Side-chain substitutions in a nanobody against an Exiguobacterium group-specific protein

The surface this nanobody covers on its target, a group-specific protein from Exiguobacterium, centers on a loop near the start of the chain and the helix that follows it. A second loop and a distant helix lie at the edges. All structures and outcomes here are model-based predictions, untested by experiment.

Target sequence: MKLYIASRFDHTLTVRWLRDELRLRGHDLTYDWTMNDRAEDPEALRNIGLSEFEAVQQADAFVLVLPAGKSSHVELGVALATNRPIYLCMPDATYFTGPLASTFYHIGRTTPCFGTKEEWLTQIIADRSPEEQLTS

Starting nanobody: QVQLQESGGGLVQAGGSLRLSCAASGSTFNFYTLGWYRQAPGKLRELVAAIDSLGTTLYADSVKGRFTISRDNAKNTVYLQMNSLKAEDTAVYYCNARAREGGRNYEYWGQGTQVTVSS

Co-folded model of the target and the binder:
Amino acid sequence: MKLYIASRFDHTLTVRWLRDELRLRGHDLTYDWTMNDRAEDPEALRNIGLSEFEAVQQADAFVLVLPAGKSSHVELGVALATNRPIYLCMPDATYFTGPLASTFYHIGRTTPCFGTKEEWLTQIIADRSPEEQLTS
Amino acid sequence: QVQLQESGGGLVQAGGSLRLSCAASGSTFNFYTLGWYRQAPGKLRELVAAIDSLGTTLYADSVKGRFTISRDNAKNTVYLQMNSLKAEDTAVYYCNARAREGGRNYEYWGQGTQVTVSS
Repeated sequence: MKLYIASRFDHTLTVRWLRDELRLRGHDLTYDWTMNDRAEDPEALRNIGLSEFEAVQQADAFVLVLPAGKSSHVELGVALATNRPIYLCMPDATYFTGPLASTFYHIGRTTPCFGTKEEWLTQIIADRSPEEQLTS
Repeated sequence: QVQLQESGGGLVQAGGSLRLSCAASGSTFNFYTLGWYRQAPGKLRELVAAIDSLGTTLYADSVKGRFTISRDNAKNTVYLQMNSLKAEDTAVYYCNARAREGGRNYEYWGQGTQVTVSS
């Protein structure tokens, strides 16, 4: 399975942890934005944006680690529009139904995952394994 | 603009413990990945430990199990608890904070604090 994991830059260690644990289990990312160098000029920003936009569409599943920034929510919109399975990884339910939660968390093929990063990973792996066996 | 100030360094016997602190002024740590680096004379600066804003940690292999990084966002402070210290831990320890927003990198370093471990 190939995934796209979106979040804020200051969640880089958490996203890399998820990446590494998924890779140990035979999965990979469509794009790893945590490895991007800085980009400030319009051409570099365009190239990164095109890569991320394409990678979300090519993913078998989209993962959003909340709280997240504006660009991550644009990527959520791409995943929703392309009917990707979506995992919303959150510390607790206040991010899902609280006053700052997005209405877009409640549409599409979204699955809320609460708790620790280990609990998020466990739910993502369990959810994908049974479906993949049944559909092949 | 973030200004970082380390404290807690000093002289300690091998096997002993120290707790380093790094306080920020000028901005909050809420959106930063925080780290501790060290540099011994004539050597390259190396990562010791890092912690992101969700609490995920990373340690150099040489310090795993002995050192613990933590953060207190309310006090705008990052800590390094150093236990079972060895002579090879002797170095200047630097606090680091980094973020990226819209392609812009923000990175700040403290002035450093000396840790000396006597055998």

Residues are numbered sequentially along each chain, not by an antibody scheme. The binder's CDR2 loop, through Asp52, Ser53, Leu54 and Thr56, meets target Asp10, His11, Leu13 and Thr14 with a mix of hydrogen bonds and packing. In CDR1, Phe31 rests on target Arg8, while in CDR3, Arg100 and Asn105 lie against target Phe9 and Arg38, respectively. Every substitution is made in the binder, and each candidate is compared with the current lead, initially the starting nanobody.

The first candidate is Tyr32Asn, in CDR1, where the tyrosine only grazes target Asp10. In this variant, the interaction with the target is predicted to be greatly weakened, and no reliable bound arrangement emerges. So slight a contact does not explain the loss, though the ring may help shape the loop.

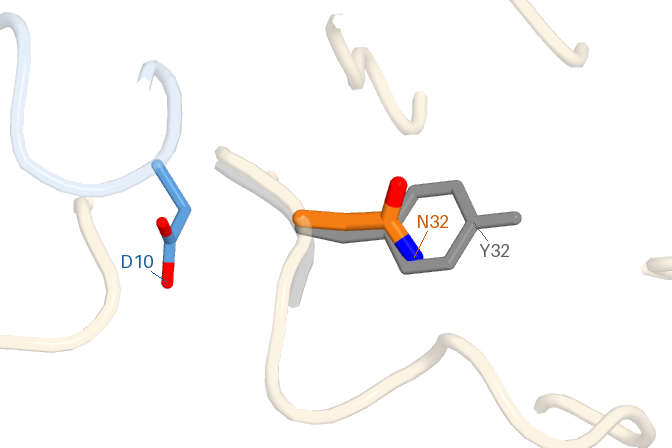
Tyr32Asn beside target Asp10, with the old side chain in gray, the new one in orange and target residues in blue. These views use one predicted model apiece and draw its polar contacts as dashes; the description keeps to bonds found in a majority of the models.

Thr56Asp changes a CDR2 threonine that lies against target Leu13, Thr14 and Lys117 and hydrogen-bonds to Thr14. In comparison to the current lead, this binder shows a large loss of predicted affinity, and its placement becomes uncertain. Aspartate might seem a natural partner for the lysine, but it lacks threonine's methyl group and donor hydroxyl, and a charge is probably costly next to Leu13.

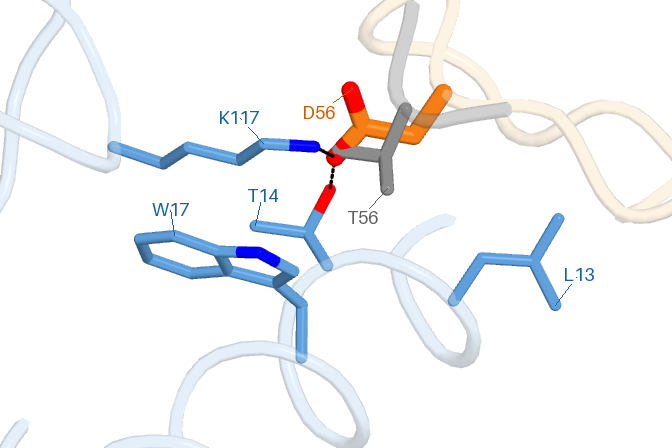
Thr56Asp with target Leu13, Thr14, Trp17 and Lys117.

Gly103Phe puts a ring on CDR3, where the glycine merely brushes target Arg38, Ala39 and Glu40. The computed verdict is an improved binder, and it becomes the current lead. The phenylalanine reaches target Leu45 and Ile48, likely covering a hydrophobic helix surface that glycine cannot reach.

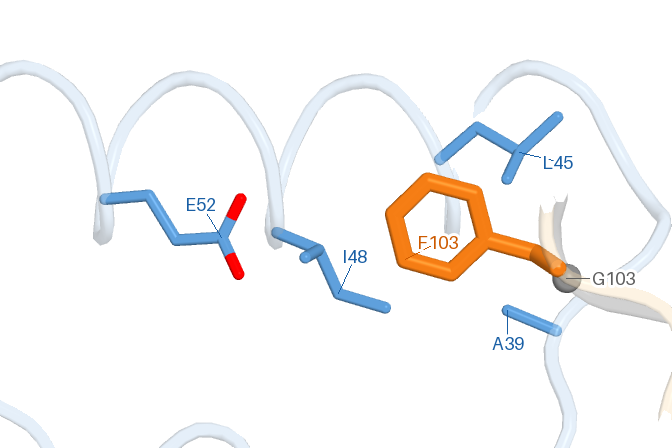
Gly103Phe with target Ala39, Leu45, Ile48 and Glu52.

Phe103Tyr adds a hydroxyl to the ring that sits on target Leu45 and Ile48. For this binder, the substitution is predicted to be binding-neutral, so phenylalanine stays. Tyrosine contacts target Ala39 and Leu45 and hydrogen-bonds to Glu52, but no longer packs against Ile48. The new bond may simply repay the cost of stripping water from two polar groups.

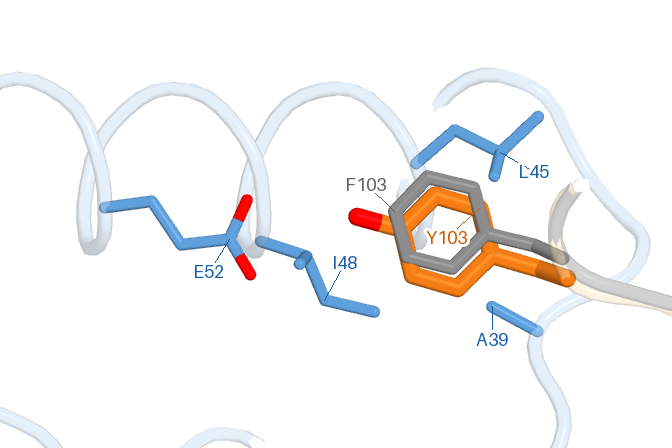
Phe103Tyr with target Ala39, Leu45, Ile48 and Glu52.

Arg98Lys/Phe103Trp pairs two CDR3 substitutions, one at an arginine with no lasting target contact and one at the ring on target Leu45 and Ile48. Edited this way, the nanobody is expected to bind more strongly, and both changes enter the current lead. Lys98 also stays clear of the target, while Trp103 keeps both hydrophobic partners. The larger ring is a plausible contributor, but neither substitution is tried alone, so the credit cannot be assigned.

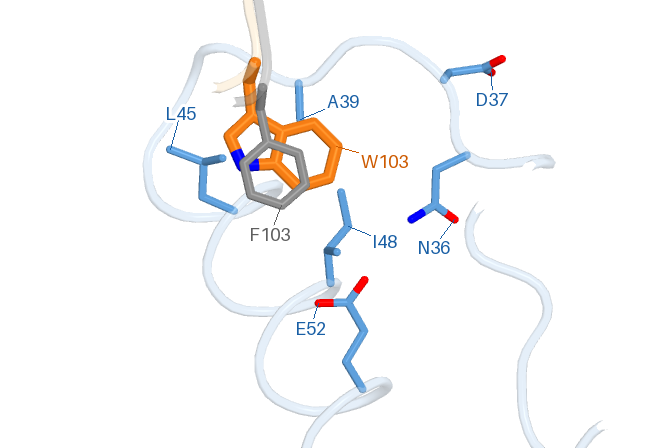
Phe103Trp with target residues including Asn36, Ala39, Leu45 and Ile48.

Ile51Asn/Leu58Phe alters two CDR2 residues near target Leu13, which Ile51 grazes and Leu58 packs against. Modelling suggests poorer binding, and the pair is dropped. Both new residues make only marginal contact with Leu13. The cause could be looser packing at position 58, a polar residue disturbing the loop's hydrophobic support at position 51, or both.

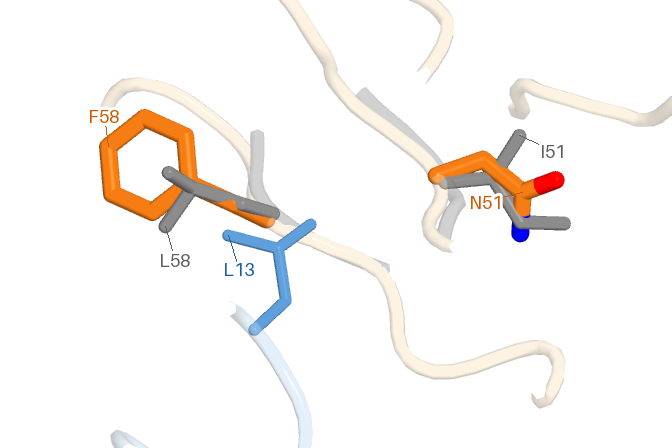
Ile51Asn/Leu58Phe around target Leu13.

Asn30Glu/Phe31Glu brings two acids into CDR1, where Asn30 lightly touches target Arg8 and Asp10 and Phe31 rests on Arg8. The modelled interaction is preserved, and the current lead is unchanged. Glu30 remains peripheral, while Glu31 lies against Arg8 and forms a salt bridge with it. Exposed salt bridges often earn little, because water already satisfies both charges.

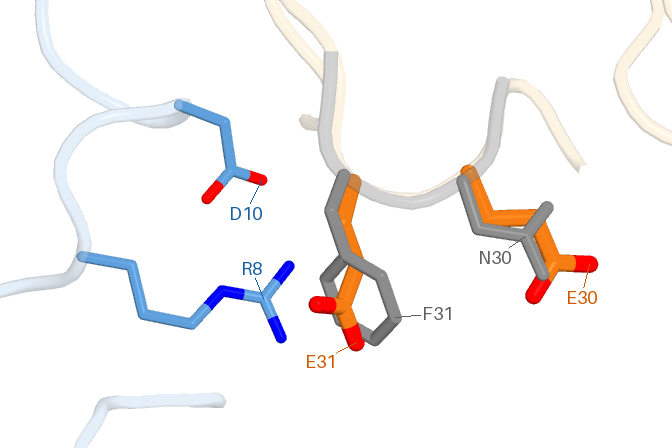
Asn30Glu/Phe31Glu with target Arg8 and Asp10.

Thr56Lys returns to the threonine that hydrogen-bonds to target Thr14 and contacts Leu13 and Lys117. Against the current lead, predicted affinity falls steeply, and the complex has no dependable geometry. Repulsion from target Lys117 is conceivable, but aspartate fares badly too, so losing threonine's compact fit and hydrogen bond is the more consistent explanation.

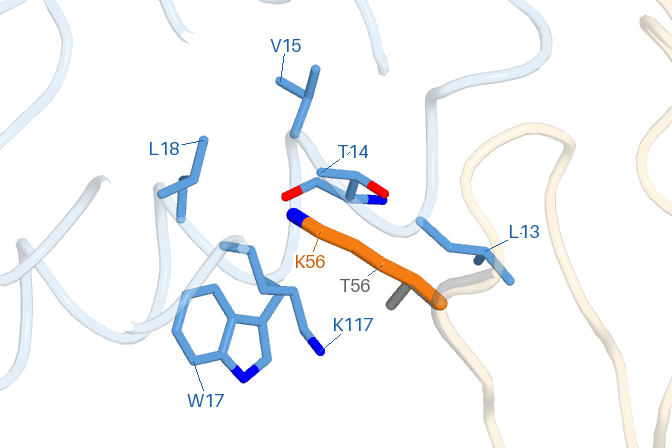
Thr56Lys laid onto the earlier design's pose, with target residues including Leu13, Thr14, Trp17 and Lys117.

Ala99Tyr enlarges a CDR3 residue that just reaches target Phe9. The computed verdict is an impaired binder, so alanine stays. The tyrosine finds no persistent target contact despite the nearby aromatic ring. The contacts leave the loss largely unexplained, although the added bulk may disturb CDR3.

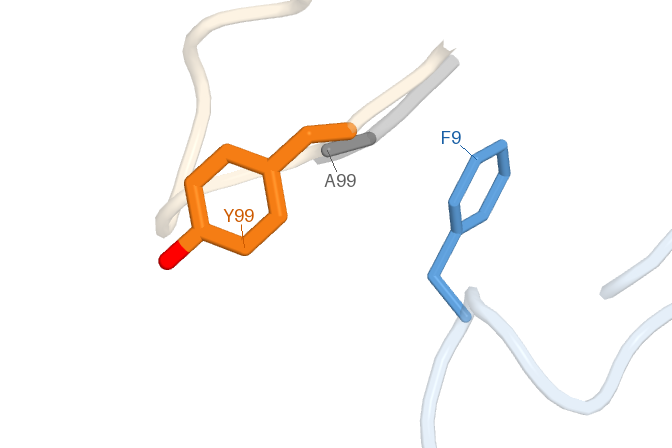
Ala99Tyr near target Phe9.

Tyr32Asn/Arg104Phe changes the tyrosine that skims target Asp10 and a CDR3 arginine with no regular target partner. The combination is predicted to hinder binding severely and is discarded. Asn32 now packs against target Phe9 and Asp10, and Phe104 against target Arg38 and Glu40, while binder Phe31 loses its contact with target Arg8. New contacts evidently need not mean a better design. Since Tyr32Asn alone is very damaging in the starting nanobody, it is the likelier cause, and the effect of Arg104Phe remains unknown.

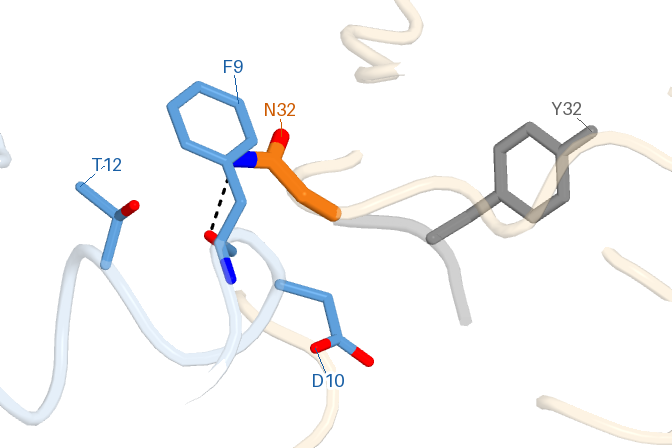
Tyr32Asn with target Phe9, Asp10 and Thr12.

Thr56Tyr places a ring where threonine meets target Leu13, Thr14 and Lys117. With this substitution, the nanobody is expected to bind far less strongly, and again it cannot be placed with confidence. Tyrosine has a hydroxyl, but holds it much farther from the backbone. An acid, a base and an aromatic all fare badly here, which suggests that the site depends on threonine's size and hydrogen-bond geometry.

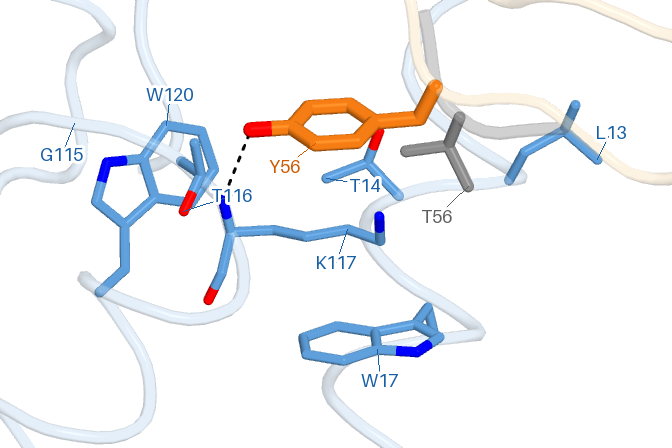
Thr56Tyr with target residues including Leu13, Thr14, Trp17, Lys117 and Trp120.

Thr33Ile replaces a CDR1 threonine that hydrogen-bonds to the backbone of target Asp10. The calculations suggest better binding, and this candidate becomes the current lead. Isoleucine gives up the bond and packs against target Phe9 and Asp10, while binder Arg100 gains a hydrogen bond to the backbone of target Asn36. Isoleucine keeps threonine's branched shape, and its extra nonpolar surface probably suits the Phe9 ring better than a hydroxyl does.

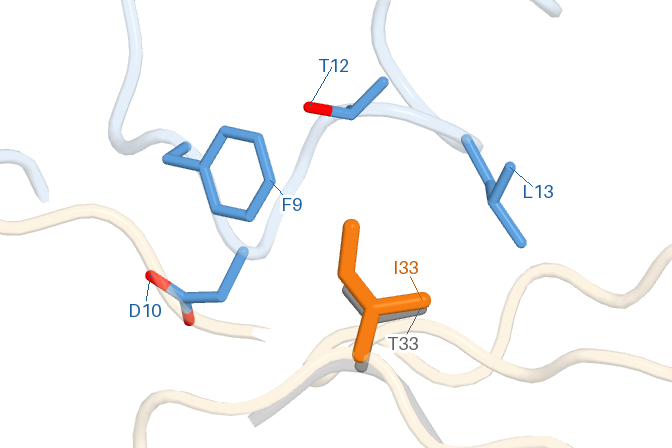
Thr33Ile with target Phe9, Asp10, Thr12 and Leu13.

Phe31Leu removes the ring that rests on target Arg8. In this variant, the predicted interaction is maintained, and the current lead stands. Leucine makes only glancing contact with target Arg8 and Asp10, so the ring's packing seems to contribute little.

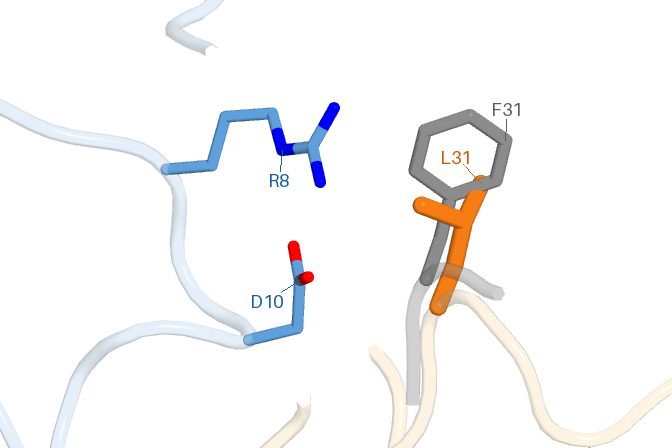
Phe31Leu with target Arg8 and Asp10.

Phe31Asn/Ala99Ile changes that same neighbor of target Arg8, along with the alanine at the fringe of target Phe9. Compared with the current lead, there is essentially no change in computed affinity, and neither substitution is kept. Asn31 hydrogen-bonds to Arg8, and Ile99 still only grazes Phe9. Position 99 appears to accept isoleucine more readily than tyrosine, though the paired changes could mask each other.

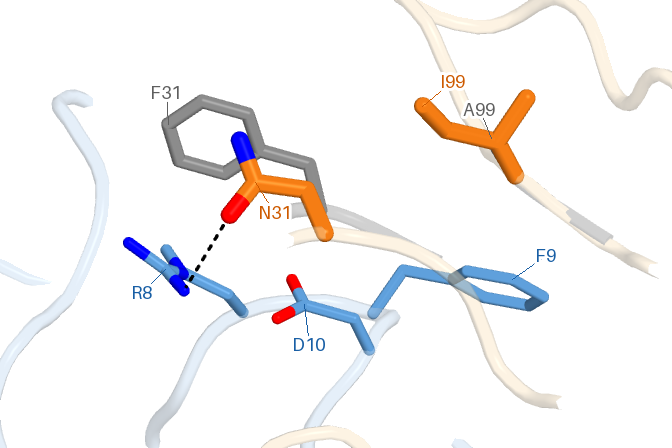
Phe31Asn/Ala99Ile with target Arg8, Phe9 and Asp10.

Ala50Gln/Trp103Ala changes a CDR2 alanine in faint contact with target Leu13, and the tryptophan that now lies across target Asn36, Ala39, Leu45 and Ile48. The predicted verdict is an equivalent binder, which does not displace the current lead. Gln50 remains marginal, Ala103 only brushes target Ala39 and Leu45, and the bond from binder Arg100 to target Asn36 disappears. The contacts do not explain why so much can be lost at so little cost.

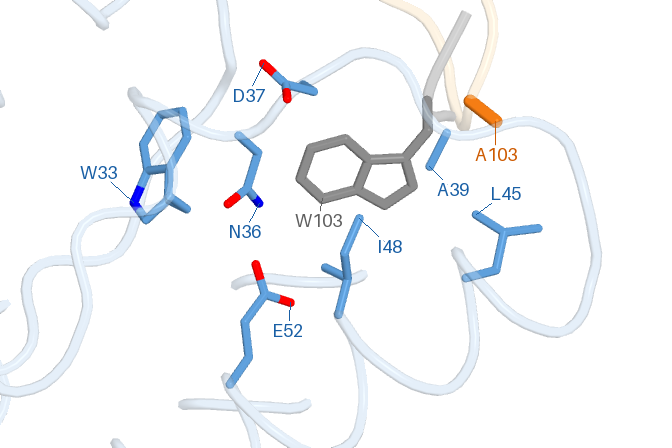
Trp103Ala with target residues including Asn36, Ala39, Leu45 and Ile48.

Trp103Ser changes only that tryptophan, with its four target partners. It is modelled as binding-neutral, and tryptophan stays. Serine lightly touches target Arg38, Ala39 and Leu45, and the Arg100 bond to the target is again lost. The ring therefore looks dispensable in this lead, despite the earlier gain from Gly103Phe. Perhaps Ile33 makes the interface less reliant on it, or part of that gain comes from replacing a flexible glycine.

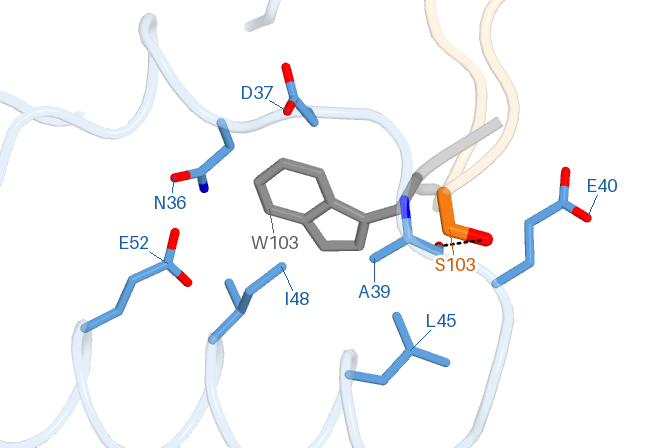
Trp103Ser with target residues including Arg38, Ala39, Leu45 and Ile48.

Ser53Lys replaces a CDR2 serine that sits against target Asp10 and hydrogen-bonds to its backbone, its side chain and neighboring His11. So edited, the nanobody is expected to bind much less strongly, and serine is retained. Lysine keeps the backbone-to-backbone bond and forms a salt bridge with Asp10, but the other hydrogen bonds vanish. CDR1 contacts shift too: Phe31 leaves target Arg8, Tyr32 meets target Phe9, and Ile33 moves from target Phe9 and Asp10 to Thr12 and Leu13. The long side chain probably cannot fit without displacing the binder, and one salt bridge does not make up for that.

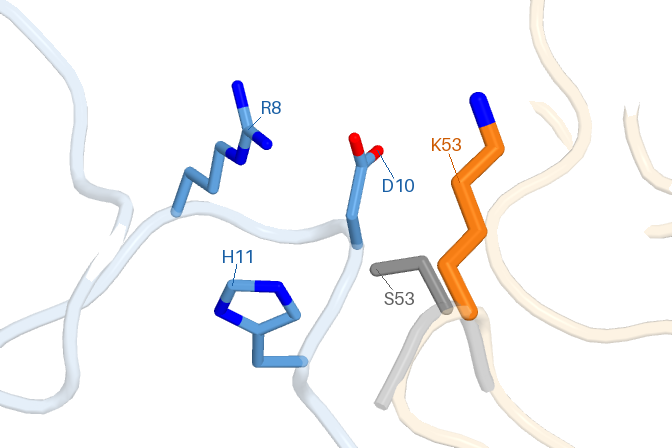
Ser53Lys with target Arg8, Asp10 and His11.

Phe31Lys puts a positive charge where the ring contacts target Arg8. Modelling suggests unchanged binding, and the current lead is kept. Lysine lies against the arginine despite their like charges. With glutamate, leucine and asparagine also tolerated, alone or in pairs of substitutions, this edge is probably exposed enough for water to soften both attraction and repulsion.

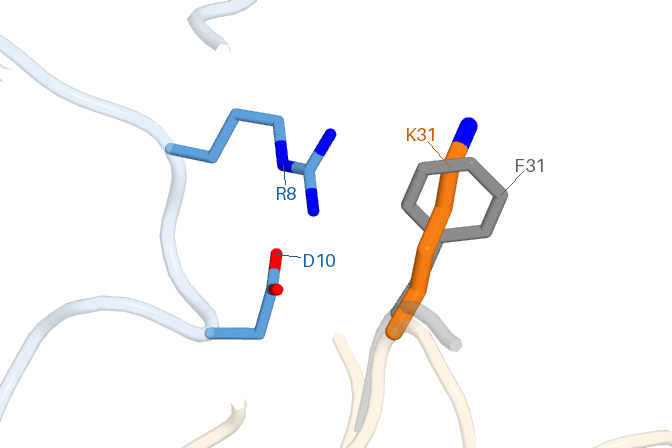
Phe31Lys with target Arg8 and Asp10.

The best design overall carries Thr33Ile/Arg98Lys/Gly103Trp. It is predicted to bind far better than the starting nanobody, with a confidently modelled interface.

Final nanobody: QVQLQESGGGLVQAGGSLRLSCAASGSTFNFYILGWYRQAPGKLRELVAAIDSLGTTLYADSVKGRFTISRDNAKNTVYLQMNSLKAEDTAVYYCNAKAREGWRNYEYWGQGTQVTVSS

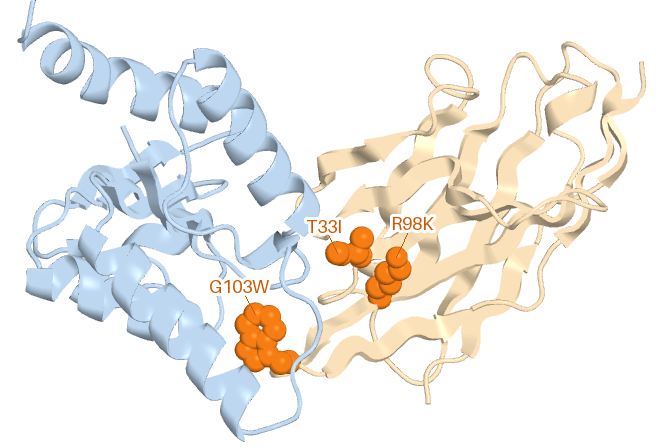
The final complex, with the target in pale blue, the binder in pale orange and side chains that differ from the start as orange spheres.

Against this target, the predictions favor a closely fitted CDR2 with small hydroxyl side chains: Ser53 for target Asp10 and His11, and Thr56 for target Thr14. Binder Asp52 and Leu54 complete that core, although neither is varied here. Beside it, the predictions favor a branched hydrophobic residue at binder position 33 against target Phe9, and retention of Tyr32. An aromatic at binder position 103 covers target Leu45 and Ile48 and improves on glycine, though small residues do about as well once Ile33 is present. Binder position 31 accepts varied chemistry, with no predicted reward for matching the charge of target Arg8. The changes to avoid are charged or bulky residues at binder position 56, lysine at 53, asparagine at 32, tyrosine at 99 and the Ile51Asn/Leu58Phe pair.